# Side-chain changes in a minibinder against an IraD/Gp25-like protein

The target was an IraD/Gp25-like domain-containing protein from Pseudomonadota.

Target sequence: MTRLTDISSIHWQPALNQPDVVEAEADISQSIRVILTTPKGSVPHRPQFGSNLHRYLDQPIDRALPQLVRETTEAIRDWEPRCTLIKVLPVAEGATMRIKVWWKLADGIQHETEVRL

Starting minibinder sequence: SNEMEIDRDNGDYVVIRVKEPNEPPYYLPYPKDEVSDEALEKLEELYEERDNLSADELSERIEEIMERYPQ

Folding the sequences together gives this model.
């Protein structure tokens, strides 16, 4: 049975499929990457934007872990308020570092973002 | 056995570390002013059960505690 309401539901699928949520997920993920990879003081007219993670890249990860967790948390909470940060995993990778973060929106669905520094 | 550690001395945050054997740990940070005394009590109870839960189950329980017992 094909009803007008069924056709309207199909045309309303962008709202039901929530393309704004999918676009928000990708947008938030990219925002987090930008926040964590941008040194504070490096953006003209926005000197507080970004993070101080770069200060810890030349230290052994075990010694830097508390600062890495705190700085990641502060930067995301300060500059990406649309999401709730759930957990953080800093990982040393040779001369570089990866930070994996898990976050969610009001729907409670967990997302992952990985950042190379 | 699984490890769960509650670090109350990381700046303005309470940070909970969760680790399974042979896996990297991950860290659940919560602003101190959002962590109620009741939530801390429930986290201590969860700590006593940590060996019966996977790291993912611990993380879910930690999130539930923080949502159920807000400041």
């Amino acid at each position: 049975m094909t009803r007008l309401t069924d056709i309207s539901s199909i045309h309303w699928q962008p709202a039901l499929n929530q393309p704004d949520v999918v676009e928000a997920e990708a947008d938030i993920s990219q925002s987090i990457r930008v926040i964590l990879t941008t040194p504070k003081g490096s953006v003209p007219h926005r000197p507080q934007f970004g993070s101080n993670l770069h200060r810890y890249l030349d230290q052994p990860i075990d010694r830097a872990l508390p600062q890495l967790v705190r700085e990641t948390t502060e930067a995301i909470r300060d500059w990406e308020p649309r999401c709730t940060l759930i957990k953080v995993l800093p990982v040393a990778e040779g001369a570089t570092m990866r930070i994996k973060v898990w976050w969610k929106l009001a729907d409670g669905i967990q997302h992952e973002t990985e950042v190379r520094l | 056995s699984n490890e769960m550690e509650i670090d109350r001395d990381n700046g303005d945050y309470v940070v909970i570390r969760v680790k399974e054997p042979n896996e990297p740990p991950y860290y659940l940070p919560y602003p101190k002013d959002e962590v109620s005394d009741e939530a801390l009590e429930k986290l201590e109870e969860l700590y006593e059960e940590r060996d019966n839960l996977s790291a993912d189950e611990l993380s879910e329980r930690i999130e539930e505690i923080m949502e159920r017992y807000p400041q």

All structures and outcomes described here were computational predictions, and none was measured.

## 1. Y26F and P29D

The first trial made two changes in the binder's third strand, Y26F and P29D. Y26 had rested against target K87, and P29 against target T73 and V88. With the starting design as the baseline, the pair sharply lowered predicted affinity, so that design remained the current lead.

The variant could not be placed reliably on the target. A carboxylate at position 29 may have been costly to bury beside target V88, although the two changes were not separated.

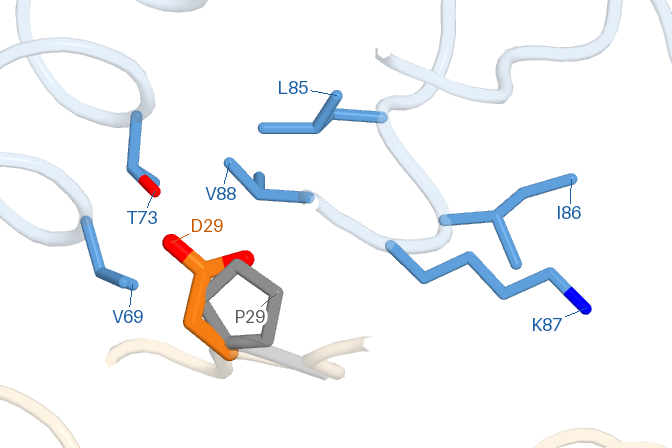
P29D laid onto the earlier design's pose near target T73 and V88, with the old side chain in gray, the new one in orange and target residues in blue. Dashes in these pictures mark polar contacts in a single prediction; a bond that most other predictions lack is treated as absent in the text.

## 2. Y27R and E63K

Y27R replaced a third-strand tyrosine that lay against target L65, V69 and P90 and shared a backbone hydrogen bond with target V88. E63K reversed the charge of a second-helix residue that touched target I86 and formed a salt bridge with target K104. The variant's predicted grip on the target loosened greatly.

No dependable binding mode emerged. Arginine probably suited the nonpolar patch poorly, and the new lysine may have repelled target K104.

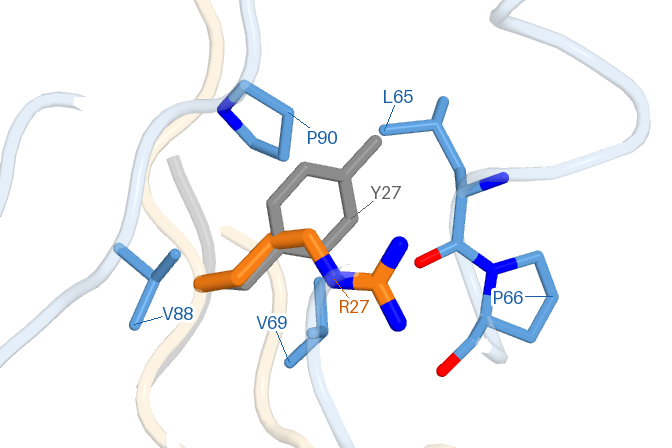
Y27R superimposed on the earlier design's pose, beside target L65, V69, V88 and P90.

## 3. L28P and E67R

This trial combined L28P in the third strand with E67R in the second helix. L28 had contacted target K87, while E67 had paired with the charge of target K104. Against the current lead, the changes were predicted to leave a far poorer binder.

The modelled complex was too uncertain to assign contacts. Proline lacks an amide hydrogen and could have distorted the strand next to its backbone link with the target, while arginine removed a complementary charge.

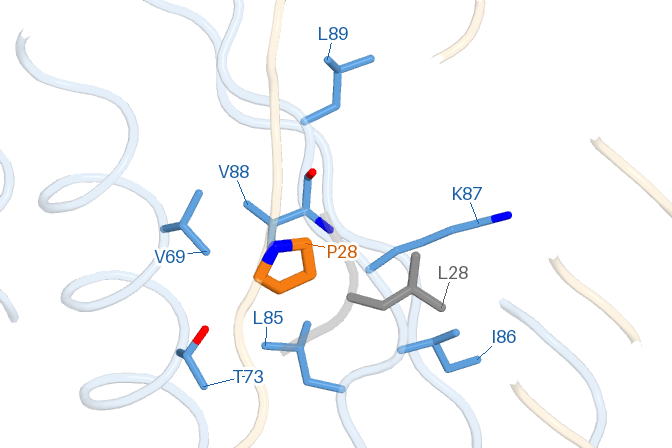
L28P overlaid on the earlier design's pose, near target I86, K87 and V88.

## 4. L28A and E63D

L28A and E63D both shortened binder side chains. L28 had leaned on target K87, and E63 had reached target I86 and K104. Compared with the current lead, the pair was predicted to reduce affinity, though less severely than the preceding changes.

A28 only grazed target I86 and K87, and D63 made no lasting contact with the target. Since aspartate kept the negative charge and alanine remained nonpolar, lost reach at one or both positions was the likely cause.

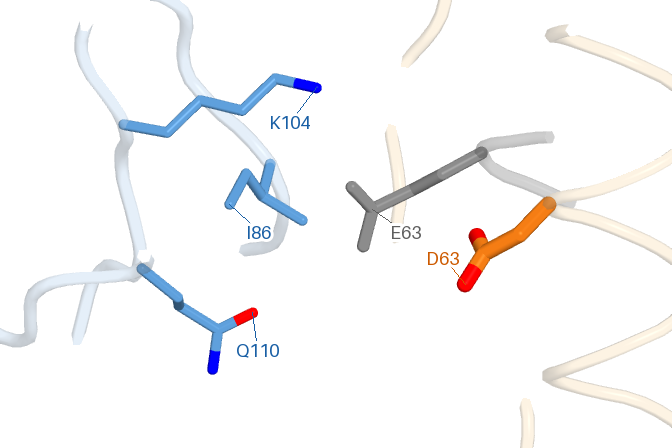
E63D with target I86, K104 and Q110.

## 5. Y26F and E63H

Y26F removed the hydroxyl from the ring beside target K87, and E63H replaced the glutamate that met target I86 and K104. In this variant, predicted recognition of the target was much poorer than in the current lead.

F26 lay against target K87 and W102, and H63 formed a hydrogen bond with target K104. Elsewhere, binder Y13 gained target R77, while binder P29 lost target V88. Exchanging a salt bridge for a hydrogen bond may have contributed, but the contacts did not explain so large a decline.

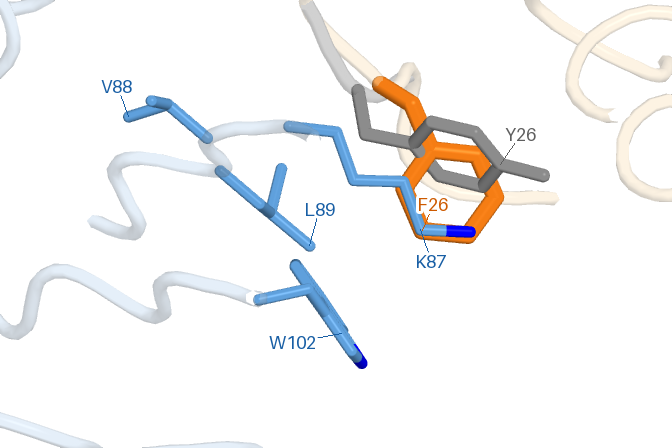
Y26F with target K87, L89 and W102.

## 6. Y13S and V15W

Y13S and V15W altered the binder's second strand, which faced a target helix. Y13 had covered target R70, T73 and E74, and V15 had met target V69. Relative to the current lead, the changes lowered computed affinity substantially.

The binder's position became uncertain. Serine presumably could not cover the surface that tyrosine had occupied, and tryptophan may have been too bulky for the space beside target V69.

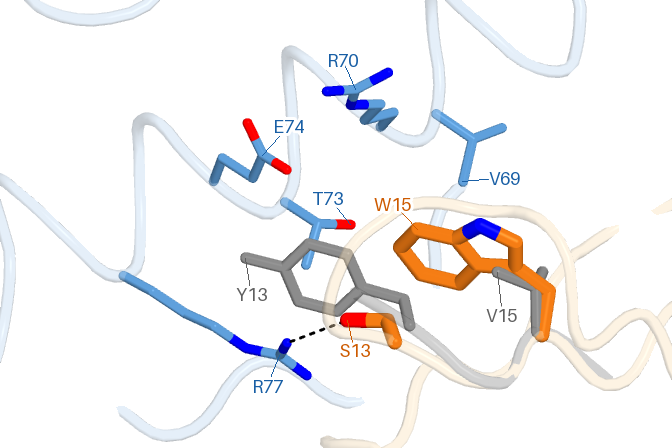
Y13S and V15W with target V69, R70, T73 and E74.

## 7. N10Y and Y26F

N10Y was paired with Y26F. The binder's loop residue N10 had touched target P66 and formed hydrogen bonds with its backbone and with target R70; Y26 had rested on target K87. The modelled grip of this variant was far looser than that of the current lead.

No trustworthy arrangement of the complex was obtained. Loss of the asparagine's hydrogen bonds may have mattered in this background, but without new contacts to inspect, the cause remained open.

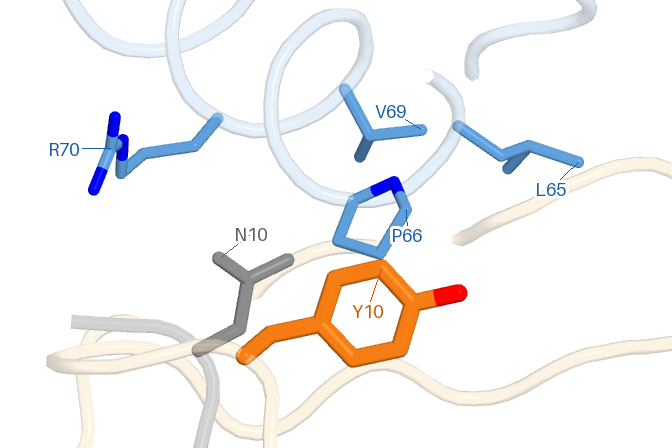
N10Y with target P66, V69 and R70.

## 8. P24K and P31A

P24K and P31A replaced a loop proline that contacted target L89 and a third-strand proline that contacted target R77. Against the current lead, they were expected to produce a much weaker binder.

K24 lay along target L89 and V91, but A31 scarcely reached target R77, and binder P29 lost its contact with target V88. Thinner packing along the strand, or greater backbone freedom without the prolines, could have accounted for the decline.

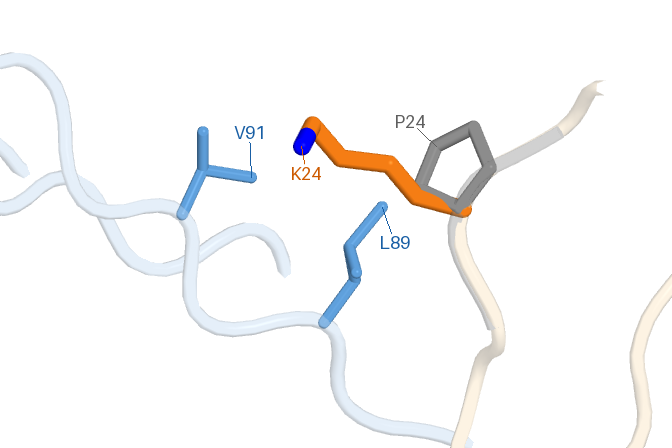
P24K with target L89 and V91.

## 9. P31Y and E34Q

P31Y and E34Q both concerned target R77, against which binder P31 had sat and with which the loop residue E34 had formed a salt bridge. Compared with the current lead, the pair was predicted to reduce affinity markedly.

The prediction gave no reliable placement. Neutral glutamine could not preserve the salt bridge, and tyrosine may have crowded the arginine; either might have been responsible.

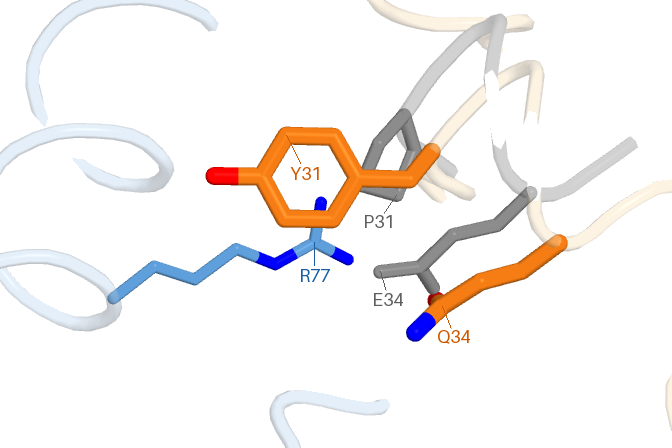
P31Y and E34Q with target R77.

## 10. Y26K and P31E

Y26K and P31E put charges into the third strand, where Y26 had touched target K87 and P31 had touched target R77. Computed recognition of the target was far poorer than in the current lead.

New contacts could not be established with confidence. A lysine beside target K87 was plausibly repulsive, and any attraction between E31 and target R77 was apparently insufficient to rescue the variant.

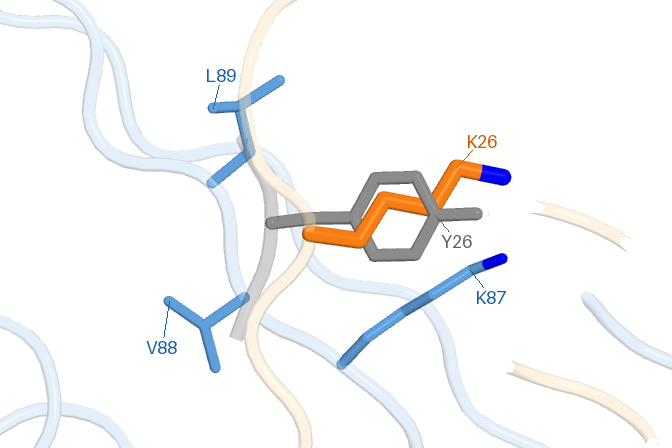
Y26K placed on the earlier design's pose, beside target K87, V88 and L89.

## 11. Y13H and Y26D

Y13H and Y26D exchanged two binder tyrosines, the first lying across target R70, T73 and E74 and the second against target K87. The variant's predicted hold on the target slackened severely.

Its binding mode was unresolved. Although aspartate complemented target K87 in charge, it offered little packing surface, and histidine was smaller than the tyrosine it replaced. The result suggested that a broad ring mattered at one or both sites.

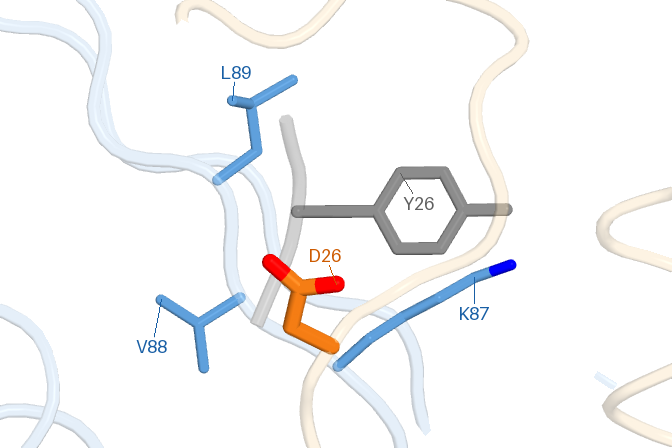
Y26D laid over the earlier design's pose, near target K87, V88 and L89.

## 12. P29I and E34F

P29I and E34F introduced larger hydrophobic side chains. P29 had fitted against target T73 and V88, and E34 had formed an ion pair with target R77. Set against the current lead, the variant was predicted to be a far worse binder.

No convincing complex resulted. Branched isoleucine may not have fitted where the compact proline had, and phenylalanine gave up the charge opposite target R77.

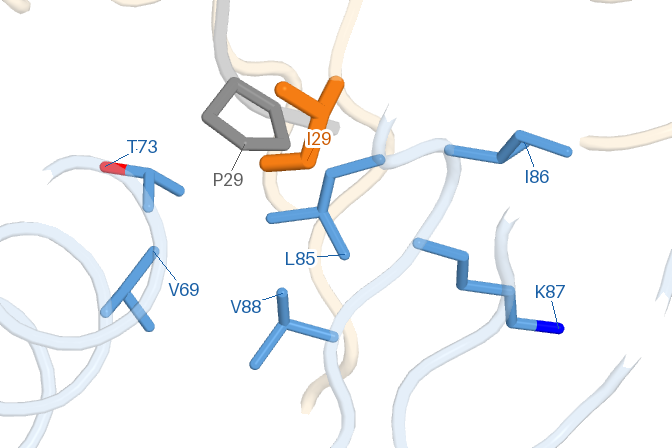
P29I with target T73, L85 and V88.

## 13. N10G and Y26W

N10G removed the side chain that had engaged target P66 and R70, and Y26W enlarged the ring next to target K87. Compared with the current lead, still the starting design, the changes were predicted to reduce affinity greatly.

G10 had no persistent contact with the target, and W26 rested on target L89 instead of K87. Binder V15 also lost target V69, and binder P29 lost target V88. These scattered losses suggested that the binder's sheet sat less closely against the target.

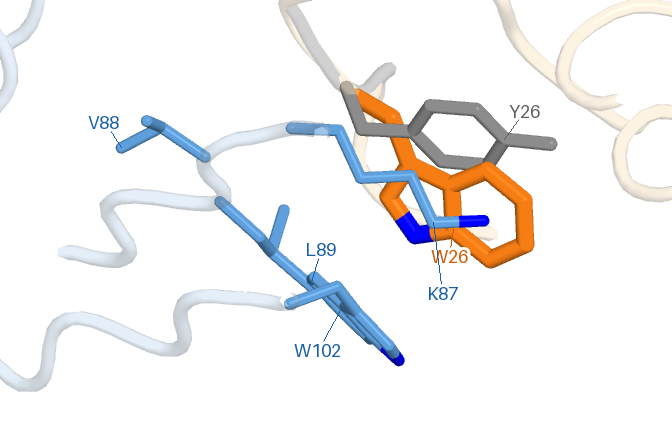
Y26W with target K87, L89 and W102.

## 14. Y26F and S59E

Y26F was combined with S59E in the binder's second helix. Y26 had lain against target K87, which S59 had only brushed. The pair was predicted to enhance affinity greatly, and the variant became the current lead, carrying both changes forward.

E59 lay alongside target K87 and formed a salt bridge with it, while F26 contacted target K87 and L89. Target R77 gained a salt bridge with binder D12 and a contact with binder Y13. Binder N10 lost its hydrogen bonds and its contact with target P66, resting instead on target R70.

Glutamate plausibly supplied the reach and charge that serine lacked. Y26F had fared badly with three other partners, which pointed toward S59E or the combination, but neither change was tested alone.

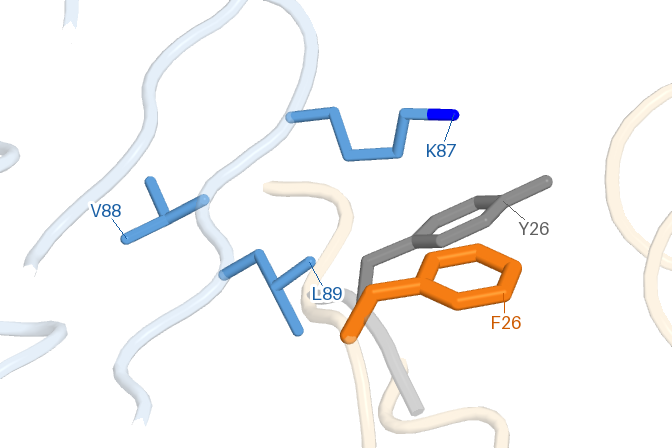
Y26F with target K87, V88 and L89.

## 15. N10Y and V15L

N10Y and V15L enlarged two binder residues facing the target helix. In the current lead, N10 had touched target R70, and V15 had made only marginal contact with target V69. Predicted recognition of the target improved, and this variant became the current lead.

Y10 spread across target P66, Q67 and R70, and L15 reached target P66 and V69. Binder Y13, Y27 and P31 regained contact with target E74, L65 and R77, respectively, although the salt bridge from binder D12 was lost. Fuller coverage of the helix probably outweighed that loss. N10Y had been part of a much poorer variant in trial 7, so its value appeared to depend on the accompanying residues.

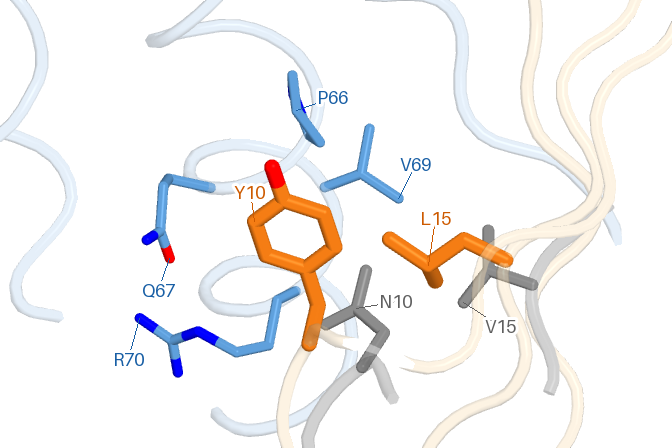
N10Y and V15L with target P66, Q67, V69 and R70.

## 16. P24L and E63L

P24L and E63L introduced leucines into a binder loop and the second helix. P24 had contacted target L89 and V91, whereas E63 by then only skimmed target I86. With the current lead as the baseline, predicted affinity stayed about level, and neither change was retained.

L24 touched target V91 but no longer L89, L63 remained at the fringe of target I86, and binder P29 recovered target V88. The small gains and losses may have cancelled, and position 63 no longer had a salt bridge to lose.

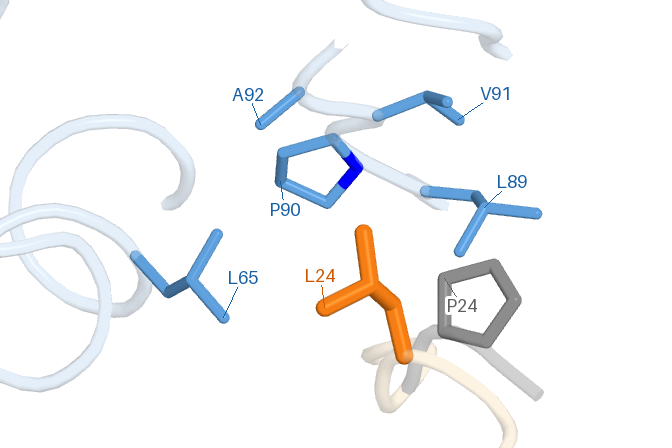
P24L with target L89, P90 and V91.

## The final design and the preferences of the target

The best design was that of trial 15, which carried N10Y, V15L, Y26F and S59E. Its interface was modelled with confidence, and it was predicted to bind far better than the starting design.

Final sequence: SNEMEIDRDYGDYVLIRVKEPNEPPFYLPYPKDEVSDEALEKLEELYEERDNLSADELEERIEEIMERYPQ

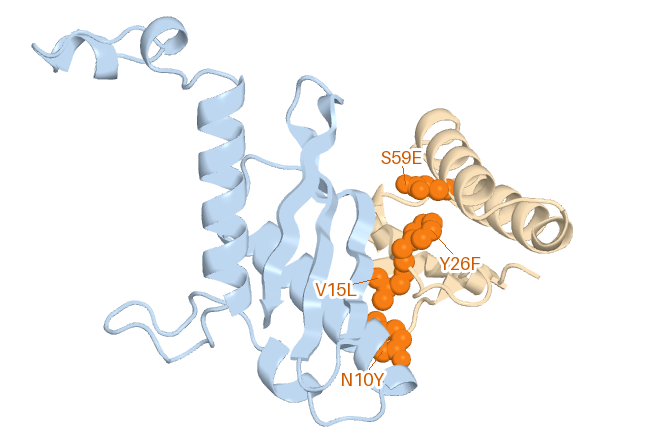
The whole final complex, with the target in pale blue, the binder in pale orange and the side chains that differ from the start as orange spheres.

Because every trial paired two changes, preferences at single positions remained inferences. Along the target helix, the predictions favored broad packing: tyrosines at binder positions 10 and 13, covering the face from target P66 to R77, and a medium-sized aliphatic residue, leucine, at position 15 against target P66 and V69.

Along the target strand, they favored keeping binder Y27 on the nonpolar patch of target L65, V69 and P90, with its backbone bonded to target V88. Target K87 was best accommodated by hydrophobic binder residues F26 and L28 together with a negative charge, glutamate, at position 59. Compact prolines at binder positions 29 and 31 met target T73 and L85, and target R77, respectively. Binder positions 24 and 63 tolerated leucine together in the final background.

The predictions disfavored variants that placed charges at binder positions 26, 27, 29 or 31, shrank Y13 or L28, introduced tryptophan at 15 or 26, added proline at 28, or replaced the prolines at 29 and 31. Overall, they favored an uncharged, closely fitted sheet face, with a complementary charge supplied from the neighboring binder helix.